The target is the Cobalamin B12-binding domain-containing protein from Pleosporales, possibly just one domain of it.

Target: MEQPRRGPFRLVTVNTAPERAKKVIGRMIEELDGHYKIDHVANCTKIDEVASTVREHQPEVLFSASMWTPEEVAKIHSIAKSERPVQHGPDAVVQYLLEVVPGLLDSIER
Starting binder, 65 residues: MSEAERRRRELRELLDAMMRVFARRLGPAEARAGMRAEVAPDGRMAFLDIPETPEFERELDRALQ

A model of the two together, with the target as the first chain:
Amino acid sequence: MEQPRRGPFRLVTVNTAPERAKKVIGRMIEELDGHYKIDHVANCTKIDEVASTVREHQPEVLFSASMWTPEEVAKIHSIAKSERPVQHGPDAVVQYLLEVVPGLLDSIER
Amino acid sequence: MSEAERRRRELRELLDAMMRVFARRLGPAEARAGMRAEVAPDGRMAFLDIPETPEFERELDRALQ
């Protein structure tokens, strides 16, 4: 039995060449279109754009594809992880609630 | 299985699919060995890092034509 496409998944690139990022991601999305719905929502040309971009778009995938050094990649990952809403409120309680009542958390201000 | 475990599995499957698309185009195993992938423990974000070398760029441009 055929299943519907999975997604959507929001994807942000970190690439100093936005035109190349658009071409590469566009081709990848086409290749996966039968199975996944992927939205390329933004590209960061600089590391200092990562925080606001992740906060604004809340992507499921961060794709770095430039001549970033290992240290720069680690920084990009660290910044992106800190901008997710995983740390609102007591960490252990929030994580437990996300496992048990995910829809409830989305509908509550807390 | 917990919801976080389900999210991690889903993102891992997505990353594997993405990596397969790029692996078909990267050619040599050395270029594919440079790709990195990670799913955050809470299952909310995945990271894909691809090396960019002149050889990779030429192969990818050719594959995109």

Everything below, both structures and effects on binding, is what a structure prediction model expects rather than anything measured, and real binding may differ.

The first variant put lysine in place of Ala4, threonine in place of Phe47 and tryptophan in place of Leu48. Ala4, on helix 1, sat only loosely near the target's Glu99. Phe47 and Leu48 are neighbors on the binder's second strand: Phe47 lay against Leu62, His77, Ala80 and Lys81 of the target, while Leu48 touched Phe63 and paired backbone to backbone with Leu62 and Ser64. The modelled interaction got much weaker. The model did not settle on a reliable placement, so there are no new contacts to read. Threonine is probably too small to replace Phe47's broad contact, but the three swaps can't be separated.

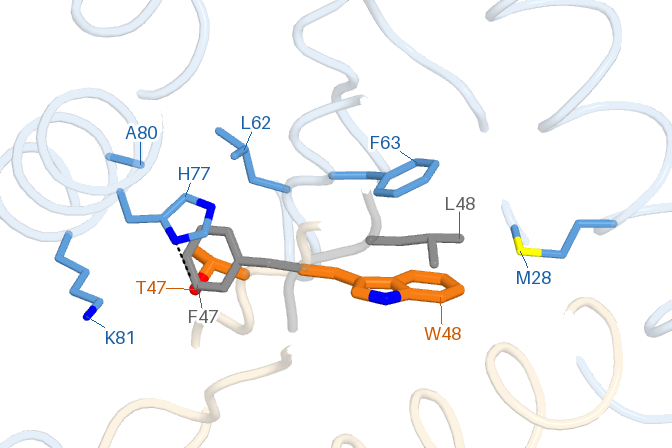
Close-up of tryptophan in place of Leu48 and threonine in place of Phe47, with the old side chains in gray, the new ones in orange and target residues including Leu62, Phe63 and His77 in blue. Here and below, any dashes link polar atoms that lie close in one sampled model; the text counts only contacts that most of the models share.

The second variant, also built on the starting binder, had phenylalanine in place of Ala46, tyrosine in place of Phe47 and aspartate in place of Leu60. Ala46 paired through its backbone with the target's Glu60 and Leu62, Phe47 had the contacts just described, and Leu60, on helix 3, rested on Val24. This combination was computed to be highly unfavorable, again without a dependable pose. One plausible factor is the charge that aspartate brought to a spot where leucine had met a greasy valine.

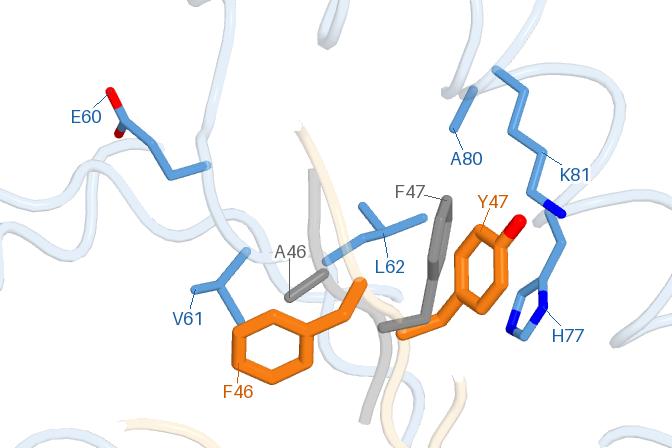
Close-up of tyrosine in place of Phe47 and phenylalanine in place of Ala46, laid onto the earlier design's pose, with target residues including Glu60, Leu62 and His77.

Still working from the starting binder, another variant carried isoleucine in place of Glu13, tyrosine in place of Arg25, valine in place of Asp42 and glutamine in place of Leu60. On helix 1, Glu13 formed a salt bridge with the target's Arg6, and Arg25 formed one with Glu31 despite lying close to the like-charged Arg27. Asp42, in a loop, was only near Val86, and Leu60 contacted Val24. Predicted affinity was sharply reduced, and the placement was once more too uncertain to interpret. Losing two charged side chains that had opposite-charge partners may have contributed.

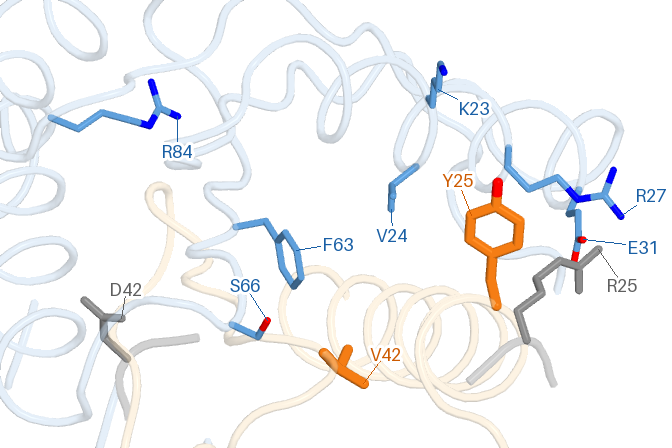
Close-up of tyrosine in place of Arg25 and valine in place of Asp42, with target residues including Arg27, Glu31 and Arg84.

Isoleucine in place of Glu13 came back in the following variant, this time with lysine in place of Ala17 and isoleucine in place of Phe47. Ala17, on helix 1, touched the target's Tyr36; Glu13 and Phe47 had their original roles. The modelled interaction got weaker, though less drastically than before. Ile13 was left with only slight proximity to Arg6 and Tyr36, Lys17 reached Leu32 as well as Tyr36, and Ile47 kept Leu62 and His77 but lost Ala80 and Lys81. Isoleucine's smaller side chain likely covers less than phenylalanine's ring.

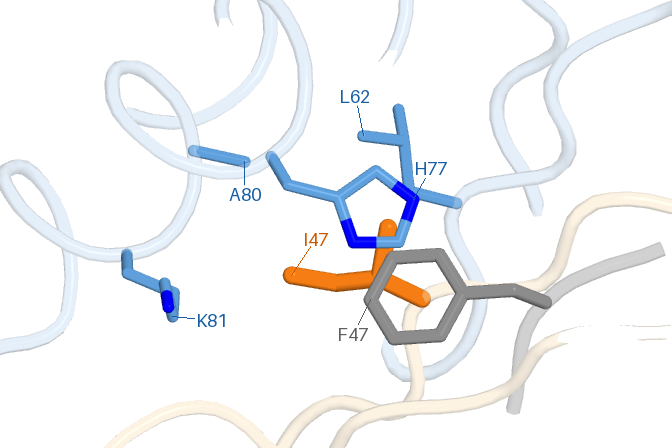
Close-up of isoleucine in place of Phe47, with target residues Leu62, His77, Ala80 and Lys81.

Next came asparagine in place of Ser2, phenylalanine in place of Leu14, asparagine in place of Arg25 and leucine in place of Glu52. Ser2 lay against Glu99, Leu14 on helix 1 against Phe9 and Tyr36, and Glu52, in the loop after strand 2, against Ser66; Arg25 held its salt bridge to Glu31. Predicted affinity was essentially unchanged. Phe14 added Ile38 and Val61, and Leu52 added Ala65 and a backbone pairing with Ser66, while Asn2 lost its contact and Asn25 traded the salt bridge for a hydrogen bond to Arg27. Gains and losses may simply have offset each other. The starting binder remained the current lead.

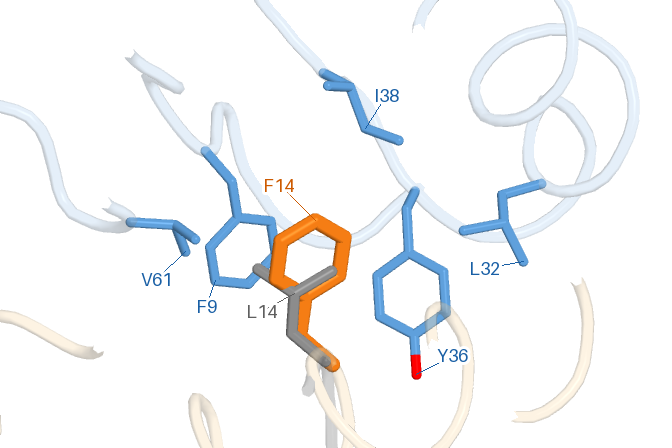
Close-up of phenylalanine in place of Leu14, with the old binder laid onto the new pose and target residues including Phe9, Tyr36 and Val61.

Methionine in place of Phe22, methionine in place of Glu52 and aspartate in place of Glu57 made up the next variant. Phe22, on helix 1, filled a greasy patch of Val24, Met28 and Phe63; Glu52 touched Ser66; Glu57, on helix 3, was merely near Arg20. The modelled interaction stayed about level. The pose shifted, Met22 kept only Val24, Met52 moved onto Ala65 and Met67, and Asp57 formed a salt bridge with Arg20. That new charge pair may have helped balance the thinner contact at position 22.

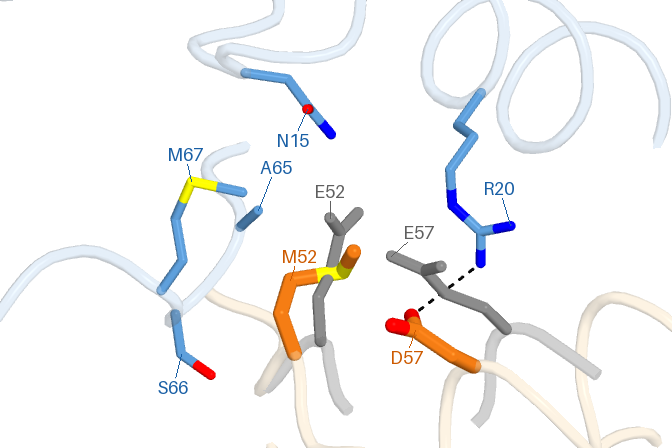
Close-up of methionine in place of Glu52 and aspartate in place of Glu57, with target residues including Arg20, Ala65 and Met67.

Aspartate in place of Glu57 was then combined with lysine in place of Arg24 and phenylalanine in place of Arg25. Both arginines had salt bridges to the target's Glu31. Again, no real change in affinity was expected. Lys24 kept the bridge to Glu31, as its shared positive charge would suggest, Phe25 gave its bridge up and lay against Arg27, and Asp57 again paired with Arg20.

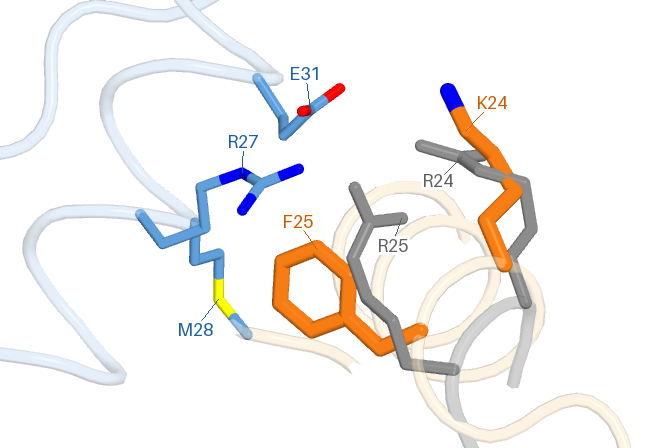
Close-up of phenylalanine in place of Arg25 and lysine in place of Arg24, with target residues Arg27, Met28 and Glu31.

The starting binder was next given arginine in place of Leu11, tyrosine in place of Phe22, valine in place of Arg44 and threonine in place of Ala46. Leu11 touched Phe9, and Arg44, in the loop before strand 2, touched Arg84; Phe22 and Ala46 had the contacts already given. The variant was computed to be unfavorable. Yet most contacts survived: Arg11 added Glu60, Tyr22 added a hydrogen bond to the backbone of Val24, Val44 stayed on Arg84, and Thr46 kept its pairing and added Val61. The pose moved and the binder's Asp61 lost its salt bridge with Arg20, but the contacts don't clearly explain the drop.

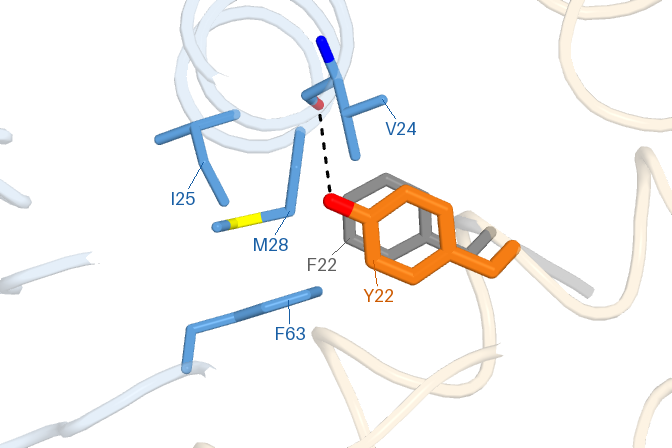
Close-up of tyrosine in place of Phe22, with the old binder laid onto the new pose and target residues including Val24, Met28 and Phe63.

Another variant of the starting binder had alanine in place of Glu13, histidine in place of Asp49, asparagine in place of Glu57 and phenylalanine in place of Leu64. Glu13 bridged to Arg6, Asp49 on strand 2 hydrogen-bonded to Ser64 and His77, Glu57 was near Arg20, and Leu64 on helix 3 touched Arg27. This one was expected to enhance affinity, so all four swaps were carried forward as the current lead. His49 bonded to Ser64 and its backbone and touched Val73, Asn57 lay on Arg20, and Phe64 covered both Val24 and Arg27, with its backbone also bonding to Arg27. Phenylalanine's larger surface probably helped at position 64, though no swap was tested alone.

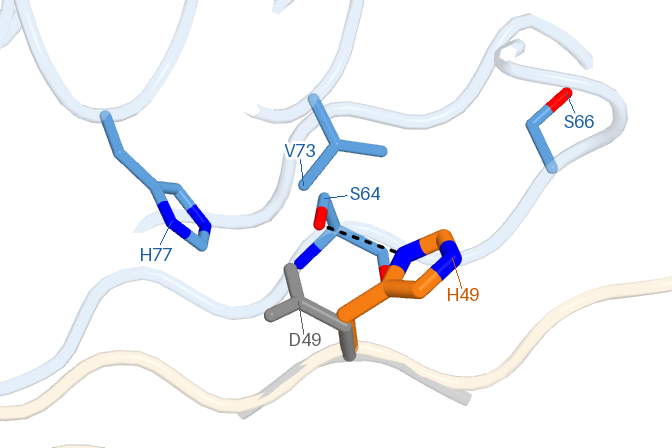
Close-up of histidine in place of Asp49, with target residues Ser64, Ser66, Val73 and His77.

On that new lead, glutamate replaced Arg44, valine replaced Leu48 and glycine replaced Ile50. Arg44 was now only near Pro59, Glu60 and Arg84, Leu48 was unchanged, and Ile50 on strand 2 touched Phe63 and paired by backbone with Ser64. The modelled interaction became far weaker. Glu44 lay on Arg84 and Val48 preserved its contacts, but Gly50 was barely near Ser64. Having no side chain, glycine could not replace isoleucine's contact with Phe63, which is one likely reason.

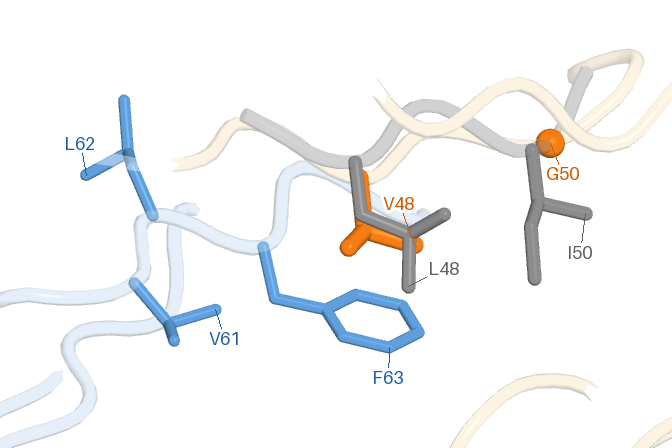
Close-up of valine in place of Leu48 and glycine in place of Ile50, with the old binder laid onto the new pose and target residues Val61, Leu62 and Phe63.

Valine in place of Leu48 was tried again, now with glycine in place of Ala17, serine in place of Pro54 and isoleucine in place of Phe64. Pro54, at helix 3, had rested on Met67. The set was computed to be unfavorable. Val48 kept its contacts, but Gly17 lost Tyr36, Ser54 had no steady contact, and Ile64 lost Arg27 while picking up Lys23. Three side chains shrank without matching the old contacts, which fits the weaker prediction.

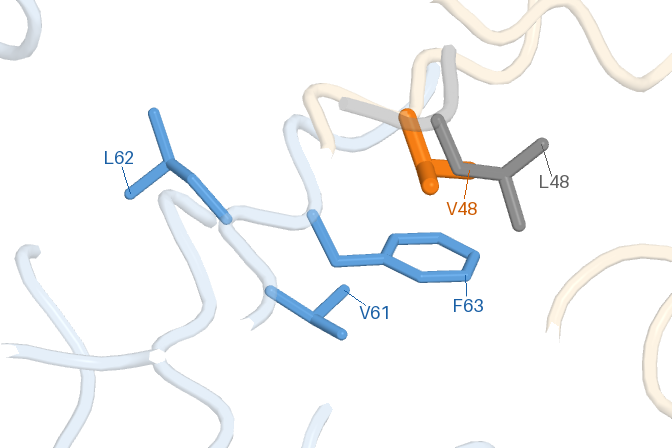
Close-up of valine in place of Leu48, with the old binder laid onto the new pose and target residues Val61, Leu62 and Phe63.

Three tyrosines followed, in place of Leu15, Arg24 and Arg36. Leu15, on helix 1, was just near Val61, Arg24 bridged to Glu31, and Arg36 on strand 1 touched nothing. Predicted affinity was greatly reduced. The binder's new Tyr36 gained contact with His77, but Tyr15 and Tyr24 found no steady partner. Tyrosine lacks arginine's positive charge, so the lost bridge to Glu31 is a reasonable suspect.

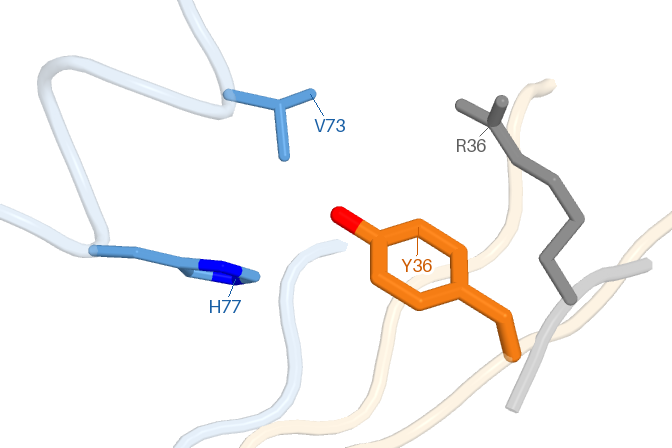
Close-up of tyrosine in place of the binder's Arg36, with target residues Val73 and His77.

The following variant had aspartate in place of Val21, tryptophan in place of Ala40, glutamine in place of Phe47 and methionine in place of Leu48. Val21, on helix 1, touched Met28, Glu31 and Leu32, and Ala40, in a loop, was only near Arg84. The interaction was modelled as weaker. Trp40 gained Ala80, Lys81, Arg84 and Val86, and Met48 held its place, but Gln47 lost Ala80 and Lys81, and Asp21 kept only Glu31. Two negative charges side by side there probably repelled each other.

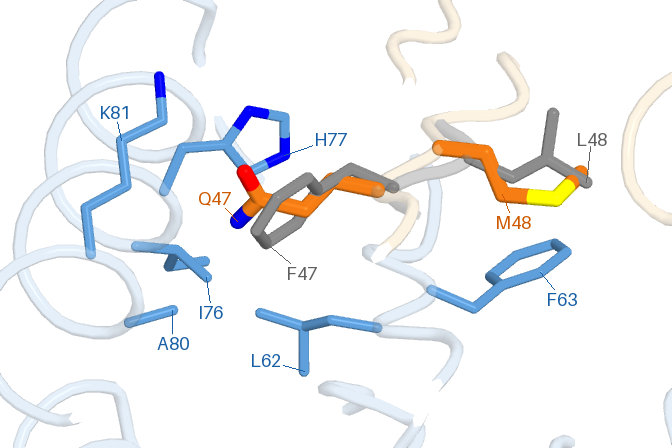
Close-up of glutamine in place of Phe47 and methionine in place of Leu48, with the old binder laid onto the new pose and target residues including Leu62, Phe63 and His77.

Leucine in place of Ala40, leucine in place of Ile50 and isoleucine in place of Leu60 were then made together. Ala40 was near Arg84, Ile50 touched Phe63 and paired with Ser64, and Leu60 was by now only close to Arg20. The variant was computed to be more favorable, and its three swaps joined the current lead. Leu40 touched Lys81 and Arg84, Leu50 kept every contact of its predecessor, and Ile60 sat loosely near Arg20 and Val24. The larger side chain at position 40 is the clearest visible gain.

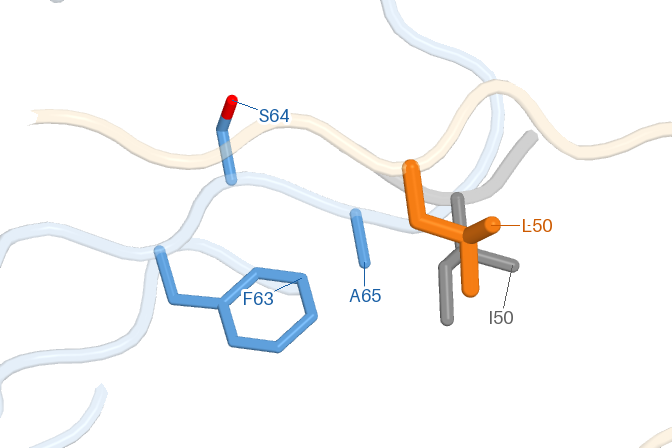
Close-up of leucine in place of Ile50, with target residues Phe63, Ser64 and Ala65.

To this lead were added valine in place of Ala31, histidine in place of Gly34 and glutamine in place of Pro51. None of the three old residues, two on helix 2 and one in the loop after strand 2, had a steady contact. Affinity was expected to improve, and these swaps were kept too. Val31 and His34 still touched nothing, while Gln51 hydrogen-bonded to the backbone of Trp68, something proline's nonpolar side chain cannot do. Nearby, Glu52 also gained a salt bridge with Arg20.

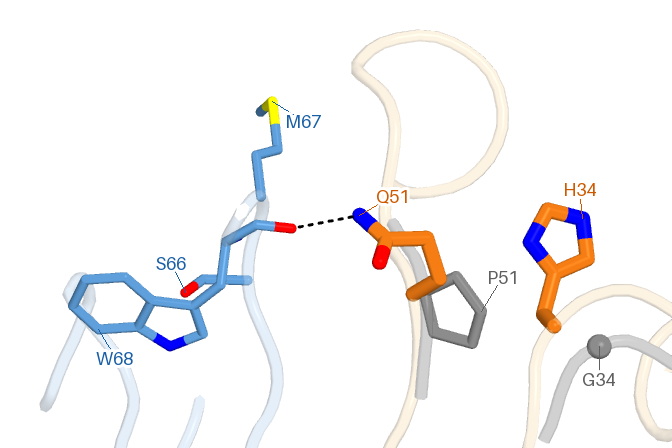
Close-up of glutamine in place of Pro51 and histidine in place of Gly34, with target residues Ser66, Met67 and Trp68.

Helix 1 was then altered with proline in place of Leu14, lysine in place of Leu15 and glycine in place of Ala17. In the current lead Leu14 touched Phe9, Tyr36 and Ile38, Leu15 touched Val61, and Ala17 touched Tyr36. The modelled interaction got much weaker. Pro14 lost Ile38, Lys15 lost Val61, and Gly17 was barely near Leu32 and Tyr36. Proline and glycine both tend to disrupt helices, which may well have mattered here.

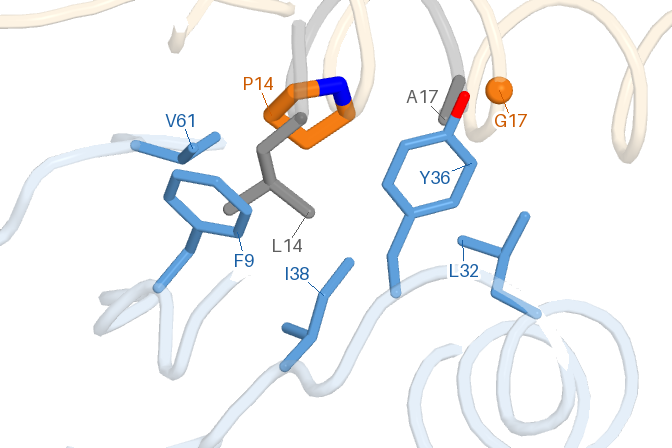
Close-up of proline in place of Leu14 and glycine in place of Ala17, with target residues including Phe9, Tyr36 and Ile38.

Serine in place of Arg25, alanine in place of Leu40 and lysine in place of Ala46 were tried on the same lead. Arg25 bridged to Glu31, Leu40 lay on Lys81, and Ala46 paired with Glu60 and Leu62. The result was computed to be strongly unfavorable. Ser25 and Ala40 lost their contacts, while Lys46 kept its backbone pairing. Both losses fit side chains too short, and in serine's case uncharged, to do the old job.

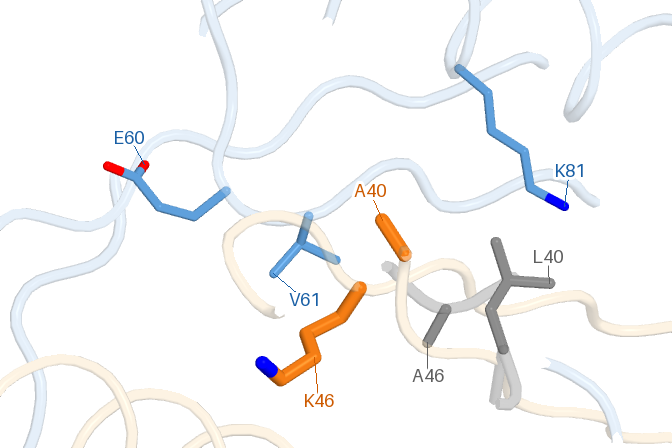
Close-up of lysine in place of Ala46 and alanine in place of Leu40, with target residues Glu60, Val61 and Lys81.

Finally, valine replaced Leu50, leucine replaced Glu52 and tyrosine replaced Gln65. Leu50 touched Phe63, Glu52 bridged to Arg20 besides contacting Ala65 and Ser66, and Gln65, at the chain's end, was near Lys23 and Arg27. Affinity was predicted to fall sharply. Val50 added Ala65 and Tyr65 gained Lys23 plus a backbone bond to Arg27, but Leu52, having no charge, lost Arg20. That loss is the likeliest visible cause.

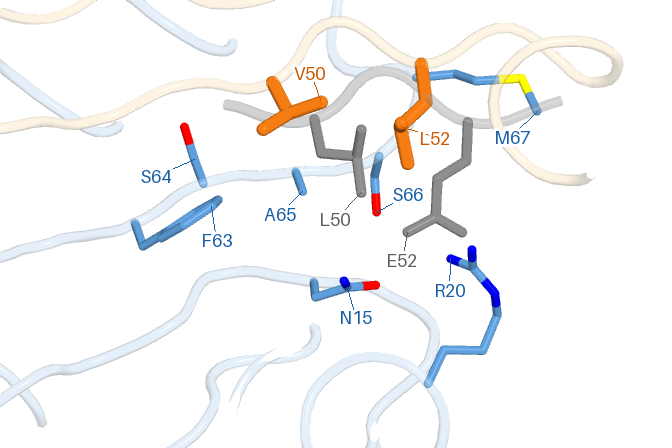
Close-up of leucine in place of Glu52 and valine in place of Leu50, with target residues including Arg20, Phe63 and Ser66.

The overall best was therefore the variant with Gln51, carrying ten swaps in all and predicted to bind far more strongly than the starting binder.

Final binder: MSEAERRRRELRALLDAMMRVFARRLGPAEVRAHMRAEVLPDGRMAFLHLQETPEFNREIDRAFQ

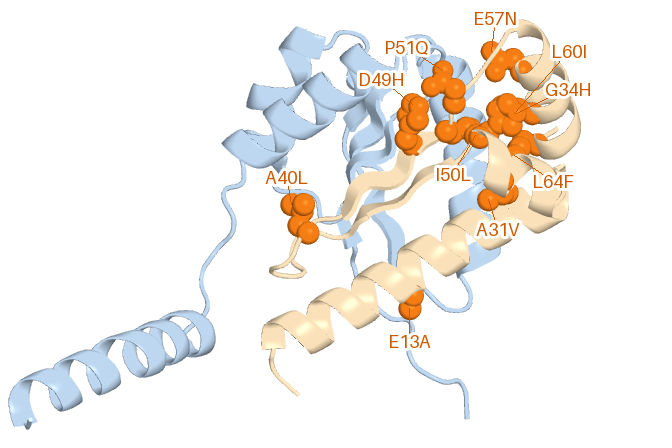
The whole final complex, with the target in pale blue, the binder in pale orange and the side chains that differ from the start as orange spheres.

Taken together, the predictions favor a binder that lays strand 2 along the target's Glu60 to Ser64 and covers the greasy surface beside it. Position 47 favors phenylalanine: threonine, tyrosine, isoleucine and glutamine all appeared in weaker variants. Leucine is the safest choice at 48, though valine and methionine kept its contacts, so their blame is unclear. Position 50 wants a greasy side chain, with leucine in the best design and glycine best avoided. Small Ala46 is worth keeping, since every replacement came with a loss.

On helix 1, the predictions favor greasy residues at 14, 15, 18, 21 and 22 facing Phe9, Tyr36, Met28 and Val61, with alanine at 17. Proline, glycine, or a negative charge near Glu31 looks risky. A positive charge at 24 suits Glu31; position 25 is less clear, since asparagine and phenylalanine were tolerated in the starting binder. At the edges, leucine at 40 and phenylalanine at 64 came with gains, as did histidine at 49 and glutamine at 51, where polar side chains meet Ser64 and the backbone of Trp68. Glutamate at 52 seems most useful once it reaches Arg20; before that, leucine or methionine there made little difference. Because swaps were always made in groups, these are preferences to test one at a time.